# Substitutions in a minibinder against inosine-5-monophosphate dehydrogenase

Target, inosine-5-monophosphate dehydrogenase from Alphaproteobacteria: MTVRHILDTKGRDVLTATQTATVHDVARTLAEKKVGALVLLGPDGRLAGIVSERDVVRVIARSGVDSLSQTIDEVMTLKVTTCTQDTTVDEAMELMTNGRFRHLPVIENERVVGVVSIGDVVKQRIETVEREASEMRDYISAG

Starting binder: RKLTEKEMFKKAKKKYKKLDDEEKKGLKIIEKYDDKSISKEKRGILKKLFAMLLRDDDDDDEDVYEFYAENFDDIMRRLQ

In silico complex, binder last:
């Protein structure tokens, strides 16, 4: 089971902004669109970073509310770990837990084709375990 | 089923305890700023992000989200 299955199930829509957006612009977009993460793109349209509501709150913790008027690249390091559609669910979970990331951009042909969250990955794991348990129960009952 | 206000507060408290120190510090800074220090519009946006932060990935209930956003100050006060 790979990230491709997660994207096929949850959808592939990705909300983006430029890496020069202000913290306020990012916060507004996250809140208004009710998305957990916003992908930041560079001038060439390639991935430059990813930002979540947690990141905004942490910026405020470090720099106060005056940081709202600063650009996101002035107040954050925009380093991001990515995966591909062929990344397994277990590999994605390991990347997120080891790196303490809750969102993982999915790259294909140097462009973002989706984003998976730790919640998406956990949901897939639970569904897989439940299906396997049900199949085992049915096998035992039939046999 | 719809959660009661008591259940929503209890859930918020549980989620808040799982936040790291930097996240908690950020929320306390947002709570401390009144309308004189930060515009009402900007503070409103930050309260909505608070609601997203507390609504965990396994909770898609819009009523829970709206309750947390509307009751930010009361929730934060009770956590202290």
């Amino acid at each position: 089971m790979t990230v491709r299955h997660i994207l096929d199930t949850k959808g592939r829509d990705v909300l983006t902004a430029t890496q020069t957006a202000t913290v306020h612009d990012v916060a507004r977009t996250l809140a208004e669109k009710k998305v957990g993460a916003l992908v930041l793109l560079g001038p060439d349209g390639r991935l430059a970073g990813i930002v979540s509501e947690r990141d905004v709150v942490r910026v405020i913790a470090r720099s106060g509310v005056d940081s709202l008027s600063q650009t996101i690249d002035e107040v954050m390091t925009l380093k991001v770990t990515t995966c591909t559609q062929d990344t397994t669910v277990d590999e994605a979970m390991e990347l997120m837990t080891n790196g303490r990331f809750r969102h993982l951009p999915v790259i294909e042909n140097e462009r973002v084709v989706g984003v998976v969250s730790i919640g998406d990955v956990v949901k897939q794991r639970i569904e897989t375990v439940e299906r396997e348990a049900s199949e085992m129960r049915d096998y035992i009952s039939a046999g | 089923r719809k959660l009661t206000e008591k259940e929503m507060f209890k859930k918020a408290k549980k989620k808040y305890k799982k936040l790291d120190d930097e996240e908690k510090k950020g929320l306390k800074i947002i709570e401390k700023y009144d309308d004189k220090s930060i515009s009402k519009e900007k503070r409103g946006i930050l309260k909505k992000l608070f609601a997203m932060l507390l609504r965990d990935d396994d909770d898609d209930d819009e009523d829970v989200y709206e309750f947390y956003a509307e009751n930010f100050d009361d929730i934060m006060r009770r956590l202290q």

Nothing here has been assayed; all structures and effects on binding are model predictions.

## D to Q at position 20, M to L at position 52

This pair of binder substitutions is strongly disfavored by the calculation. In the parent sequence, loop residue D20 forms a salt bridge with target R58, and M52 in helix 3 rests against target L30, K34 and V35. The candidate has no reliable pose. Glutamine's lack of charge may matter, but the two effects cannot be separated.

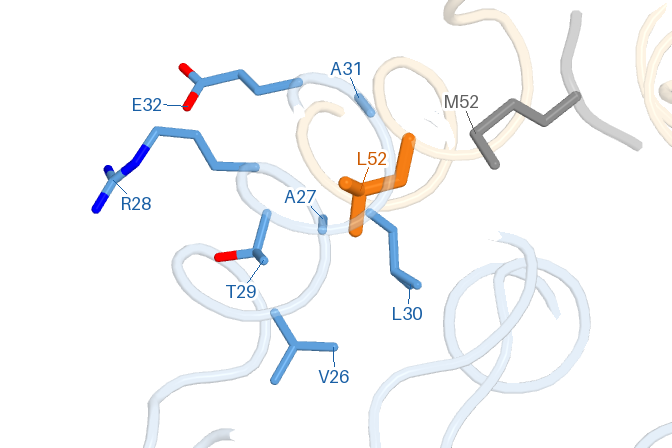
M to L at position 52, overlaid on the parent pose near target A27, L30 and A31, with the old side chain gray, the new one orange and target residues blue. Here and below, any dashes link polar atoms that lie close in one sampled model; the discussion ignores those that don't recur across predictions.

## E to R at position 23, E to D at position 62

The candidate ranks far lower and cannot be placed with confidence. Binder E23, in helix 2, pairs with target R54 and R58, so an arginine here probably meets repulsion. Binder E62, in helix 4, pairs with target K34; aspartate keeps the charge but has less reach.

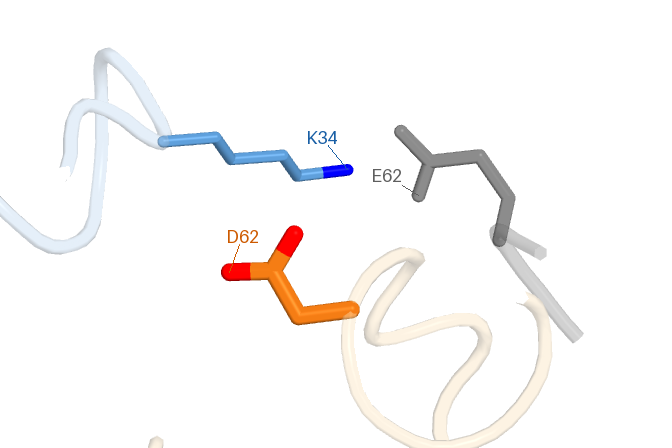
E to D at position 62, overlaid on the parent pose beside target K34.

## L to F at position 19, L to A at position 27

The predicted effect is strongly negative, and no dependable pose emerges. Binder L19, in a loop, only grazes target R54, while L27 in helix 2 contacts target V57. Alanine may leave a gap, or phenylalanine may crowd the loop.

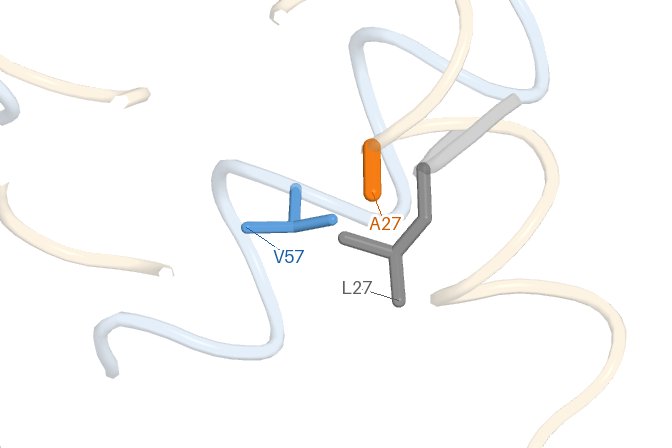
L to A at position 27, with target V57.

## L to A at position 49, E to D at position 62

Together these are predicted to be highly deleterious, leaving the binding mode uncertain. Binder L49 in helix 3 sits among target A27, L30, A31, E53 and V56, and alanine is probably too small for this mostly nonpolar patch. The shorter acid at position 62 has now appeared in two heavy losses, though never alone.

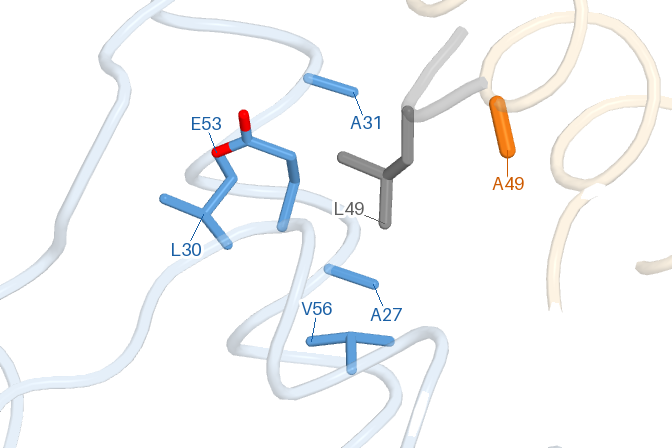
L to A at position 49, overlaid on the parent pose with target A27, L30, A31, E53 and V56.

## L to F at position 27, I to V at position 38

The pair is predicted to be neutral, and the parent sequence is kept. Binder F27 loses leucine's steady contact with target V57, and loop residue V38 only brushes target V65, where isoleucine packed. Binder E23 also stops packing against target R54. These contacts seem individually dispensable.

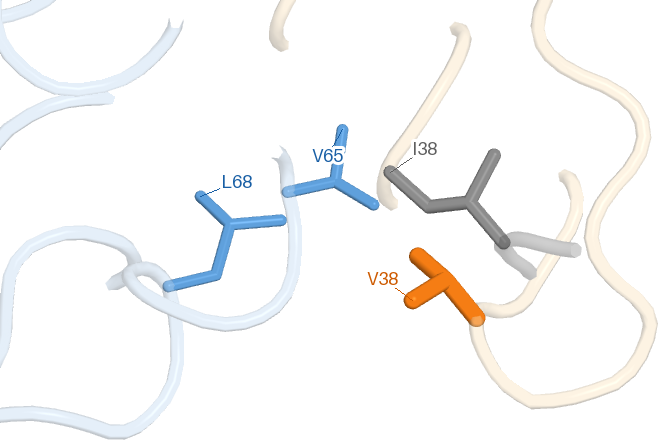
I to V at position 38, with target V65 and L68.

## E to L at position 22, L to N at position 46

The candidate is predicted to bind far more weakly, with no trustworthy pose. Binder E22 in helix 2 lies against target R58 and forms a salt bridge with target R62, which leucine cannot do. Binder L46 in helix 3 covers target I60 and L68, a hydrophobic surface likely to suit asparagine poorly. Either change could be responsible.

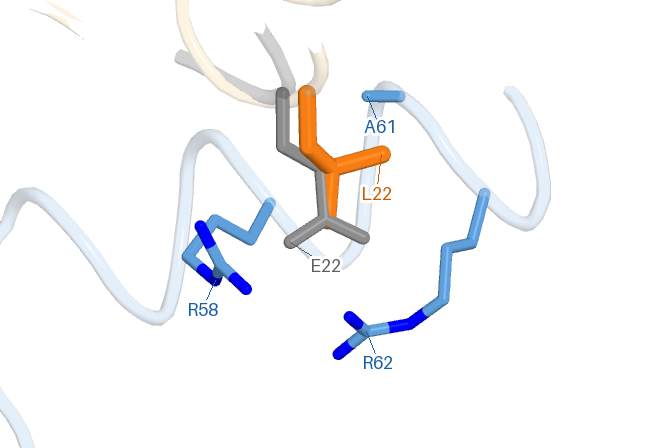
E to L at position 22, with target R58, A61 and R62.

## I to V at position 30, R to F at position 55

The ranking is essentially unchanged, so the parent sequence stays. In binder helix 2, valine hardly reaches target I60, which isoleucine packed against. Loop residue R55 only skimmed target K34, and phenylalanine finds no lasting partner. Neither original contact appears critical here.

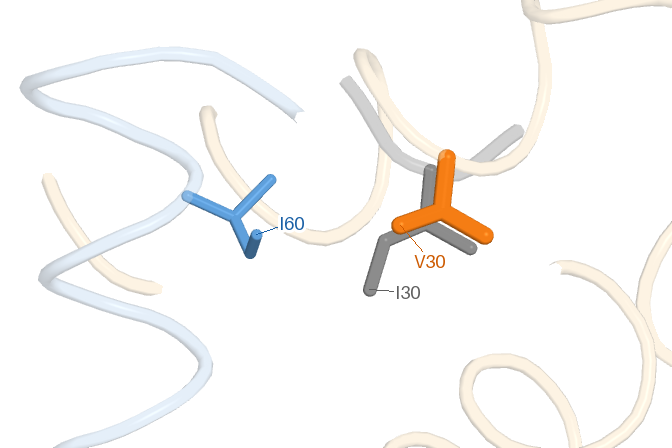
I to V at position 30, with target I60.

## K to Q at position 42, I to T at position 45

This candidate is favored by the calculation and becomes the parent sequence. Both helix 3 positions keep their partners: binder Q42 contacts target H24 and L68, and T45 contacts target H24, A27 and R28. Elsewhere, binder I29 loses target A61 and binder L53 loses target E53. The contacts do not explain the gain, though neutral polar side chains may suit the surroundings of target H24 and R28.

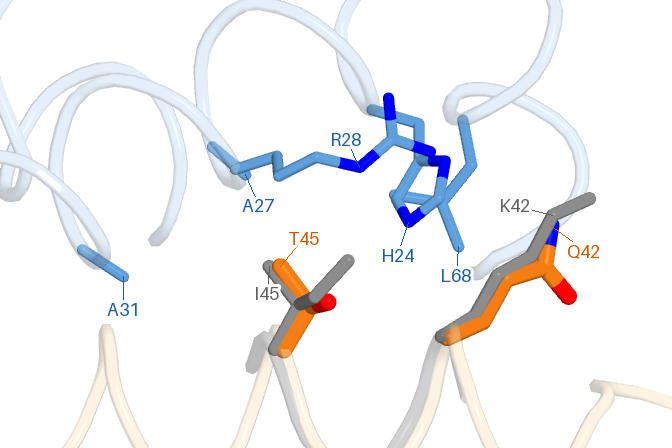
K to Q at position 42 and I to T at position 45, with target H24, A27, R28, A31 and L68.

## D to L at position 20, Q to I at position 42

The new candidate ranks far lower, and its pose is unresolved. Leucine cannot keep binder D20's salt bridge to target R58, and isoleucine puts a branched hydrophobe where Q42 met target H24 and L68. Both candidates lacking D20 have fared very poorly, which suggests that its charge matters, although each carries a second substitution.

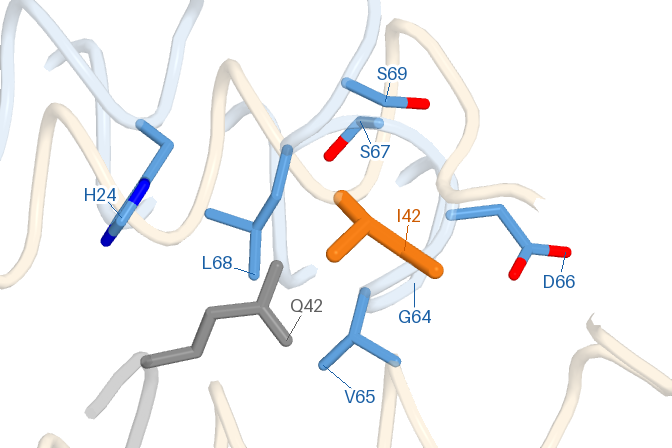
Q to I at position 42, overlaid on the parent pose near target H24, V65 and L68.

## D to Y at position 57, E to H at position 62

The predicted effect is negative. Binder loop residue D57 forms salt bridges with target R54 and R102 and touches target I118; tyrosine instead lies against target G119 and V122. Binder H62 still contacts target K34, but a hydrogen bond replaces the salt bridge. Binder L27, I29 and I30 gain packing, while F50 loses target V57 and I60. The missing charge pairs are a plausible cause.

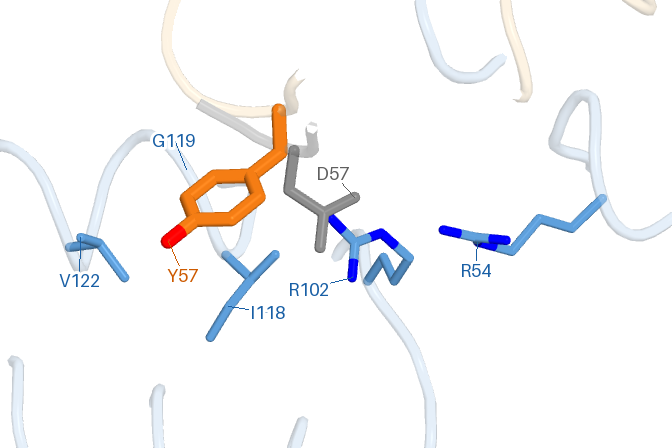
D to Y at position 57, with target R54, R102, I118, G119 and V122.

## L to I at position 49, M to L at position 52

This pair is predicted to be beneficial and is carried forward. Binder I49 keeps leucine's contacts with target A27, L30, E53 and V56. Binder L52 retains target L30 and K34 and trades target V35 for E53. Binder L27, I29 and I30 gain contacts with target V57, A61 and I60, respectively, while F50 and L53 lose some packing.

The two aliphatic side chains may fit the patch better together. Since L52 also appeared in the first candidate, that loss more likely reflects Q20 or the different sequence context.

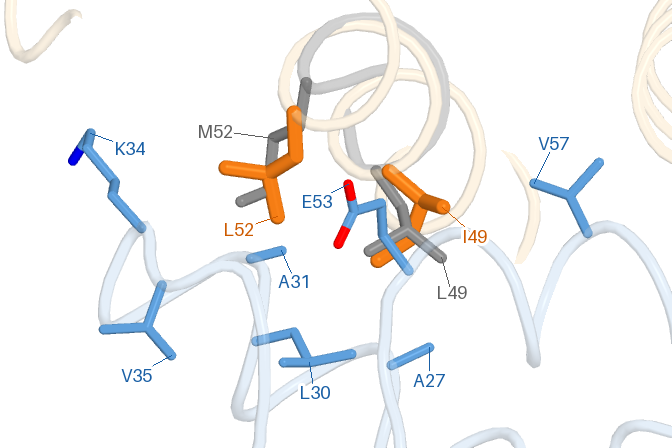
L to I at position 49 and M to L at position 52, with target A27, L30, A31, K34, V35, E53 and V57.

## L to Y at position 52, Y to L at position 65

The calculation disfavors this candidate. Binder Y52 gains a hydrogen bond to the backbone of target A31 but loses target L30. In helix 4, binder Y65 had bonded to that same backbone and lain against target K34; leucine makes no stable contact. Binder R55 also loses its hydrogen bond to the target K34 backbone, while binder L53 regains target V57. Poorer packing around target L30 and K34 may outweigh the gains.

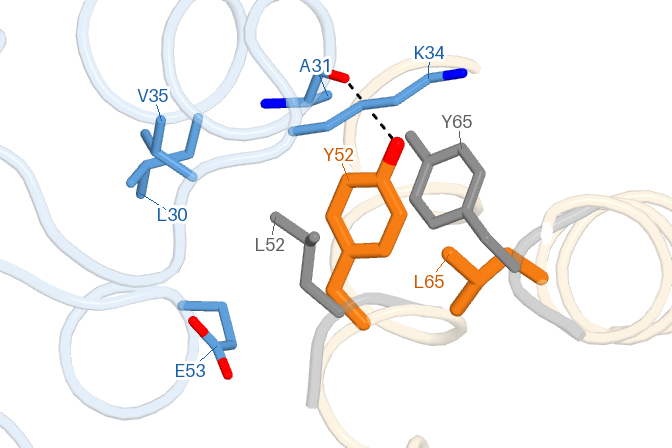
L to Y at position 52 and Y to L at position 65, with target L30, A31, K34, V35 and E53.

## E to W at position 22, T to L at position 45

Weaker binding is predicted for this pair. Binder W22 contacts target A61 and R62, whereas glutamate lay against R58 and R62. Binder L45 keeps threonine's partners. Binder L53 regains target V57, but K25 loses its hydrogen bond to the target A61 backbone and Q42 loses target H24. The larger side chains may be displacing their neighbors.

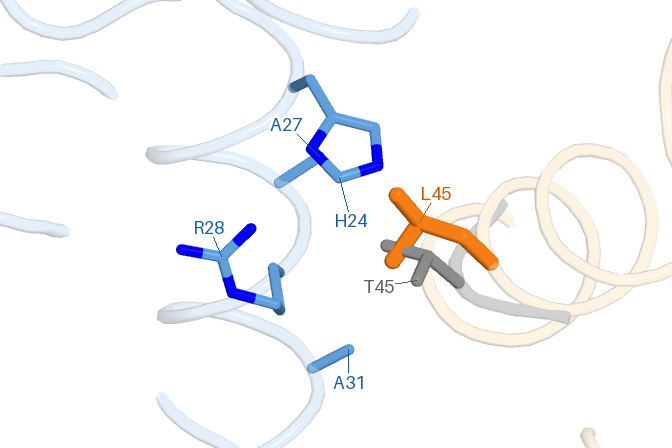
T to L at position 45, with target H24, A27, R28 and A31.

## L to W at position 27, E to W at position 62

This candidate ranks lower. Binder W27 scarcely reaches target V57, where leucine packed, and W62 lies against target K34 without glutamate's salt bridge. Binder E66 takes over that pairing and D57 gains packing on target R102, but binder L52 and R55 lose their contacts with target K34. Tryptophan's bulk may disturb the arrangement around this lysine.

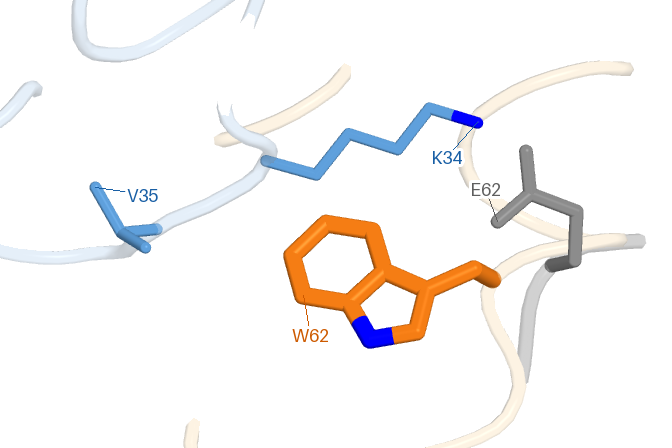
E to W at position 62, with target K34 and V35.

## E to L at position 23, L to H at position 52

The calculation strongly disfavors the pair and settles on no convincing pose. Leucine cannot make binder E23's salt bridges to target R54 and R58, and histidine brings a polar ring to where binder L52 met target L30, K34 and E53. Both replacements of E23 accompany large losses, consistent with a need for its charge, though neither is isolated.

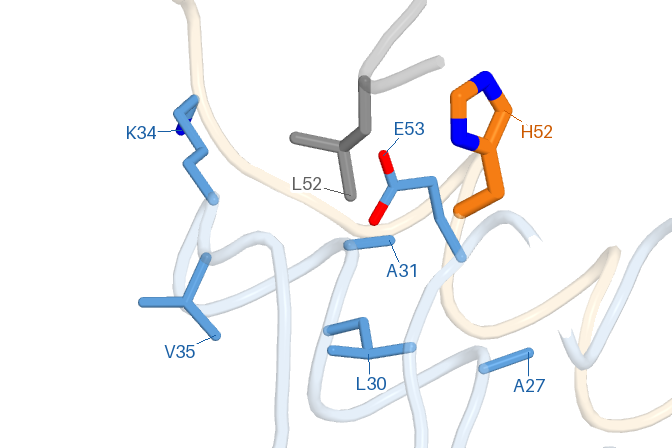
L to H at position 52, overlaid on the parent pose near target L30, K34, V35 and E53.

## D to R at position 34, Y to F at position 65

The candidate is predicted to bind more tightly and replaces the parent sequence. Binder position 34, in a loop, has no steady target contact before or after. Binder F65 still packs against target K34 but cannot hydrogen bond to the target A31 backbone, suggesting that the ring matters more than the hydroxyl. An unfavorable approach between binder K15 and target R54 also disappears. This may help, but neither substitution can be credited alone.

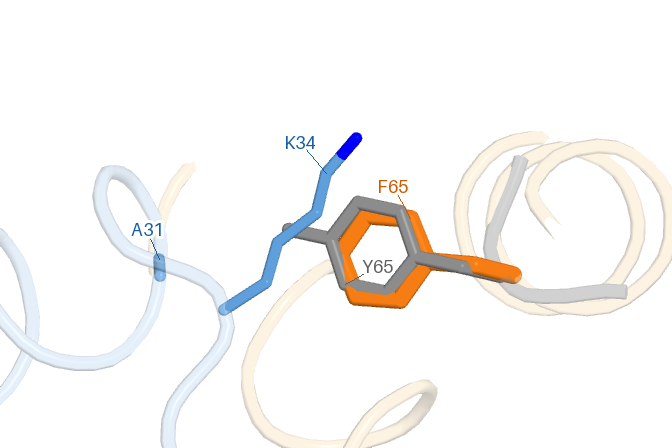
Y to F at position 65, with target A31 and K34.

## The resulting design

This last candidate is the best overall, ranking far above the starting binder with a confidently predicted interface. It carries six substitutions, giving binder R34, Q42, T45, I49, L52 and F65.

Final binder: RKLTEKEMFKKAKKKYKKLDDEEKKGLKIIEKYRDKSISKEQRGTLKKIFALLLRDDDDDDEDVFEFYAENFDDIMRRLQ

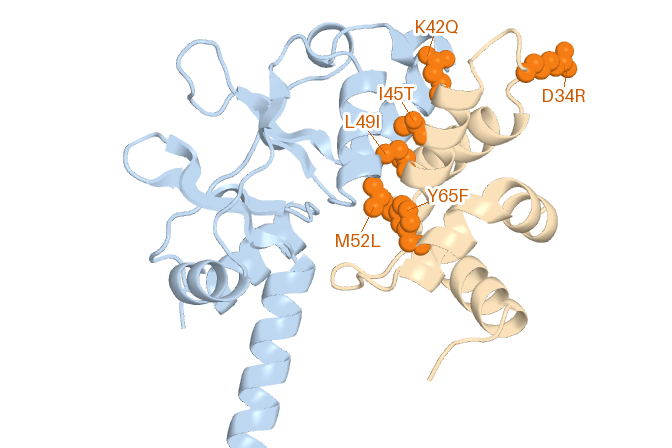
The whole final complex, with the target pale blue, the binder pale orange and side chains that differ from the start as orange spheres.

## What the predictions favor

Because every candidate changes two positions, these preferences are inferences. The predictions favor acids opposite the target's basic residues: binder D20, E22 and E23 facing target R54, R58 and R62, binder D57 facing target R102, and binder E62 facing target K34. Every candidate that replaces one of these ranks lower, even with aspartate at position 62.

On binder helix 3, they favor medium-sized aliphatic side chains: L46 against target I60 and L68, and I49 and L52 around target L30. Neutral polar Q42 and T45 suit the edge near target H24, and an aromatic ring at binder position 65 suits target K34. Binder positions 30, 38 and 55 appear more tolerant.

The changes to avoid are removing or reversing those negative charges, shrinking position 49 to alanine, placing polar groups at 46 or 52, and adding tryptophan at 22, 27 or 62.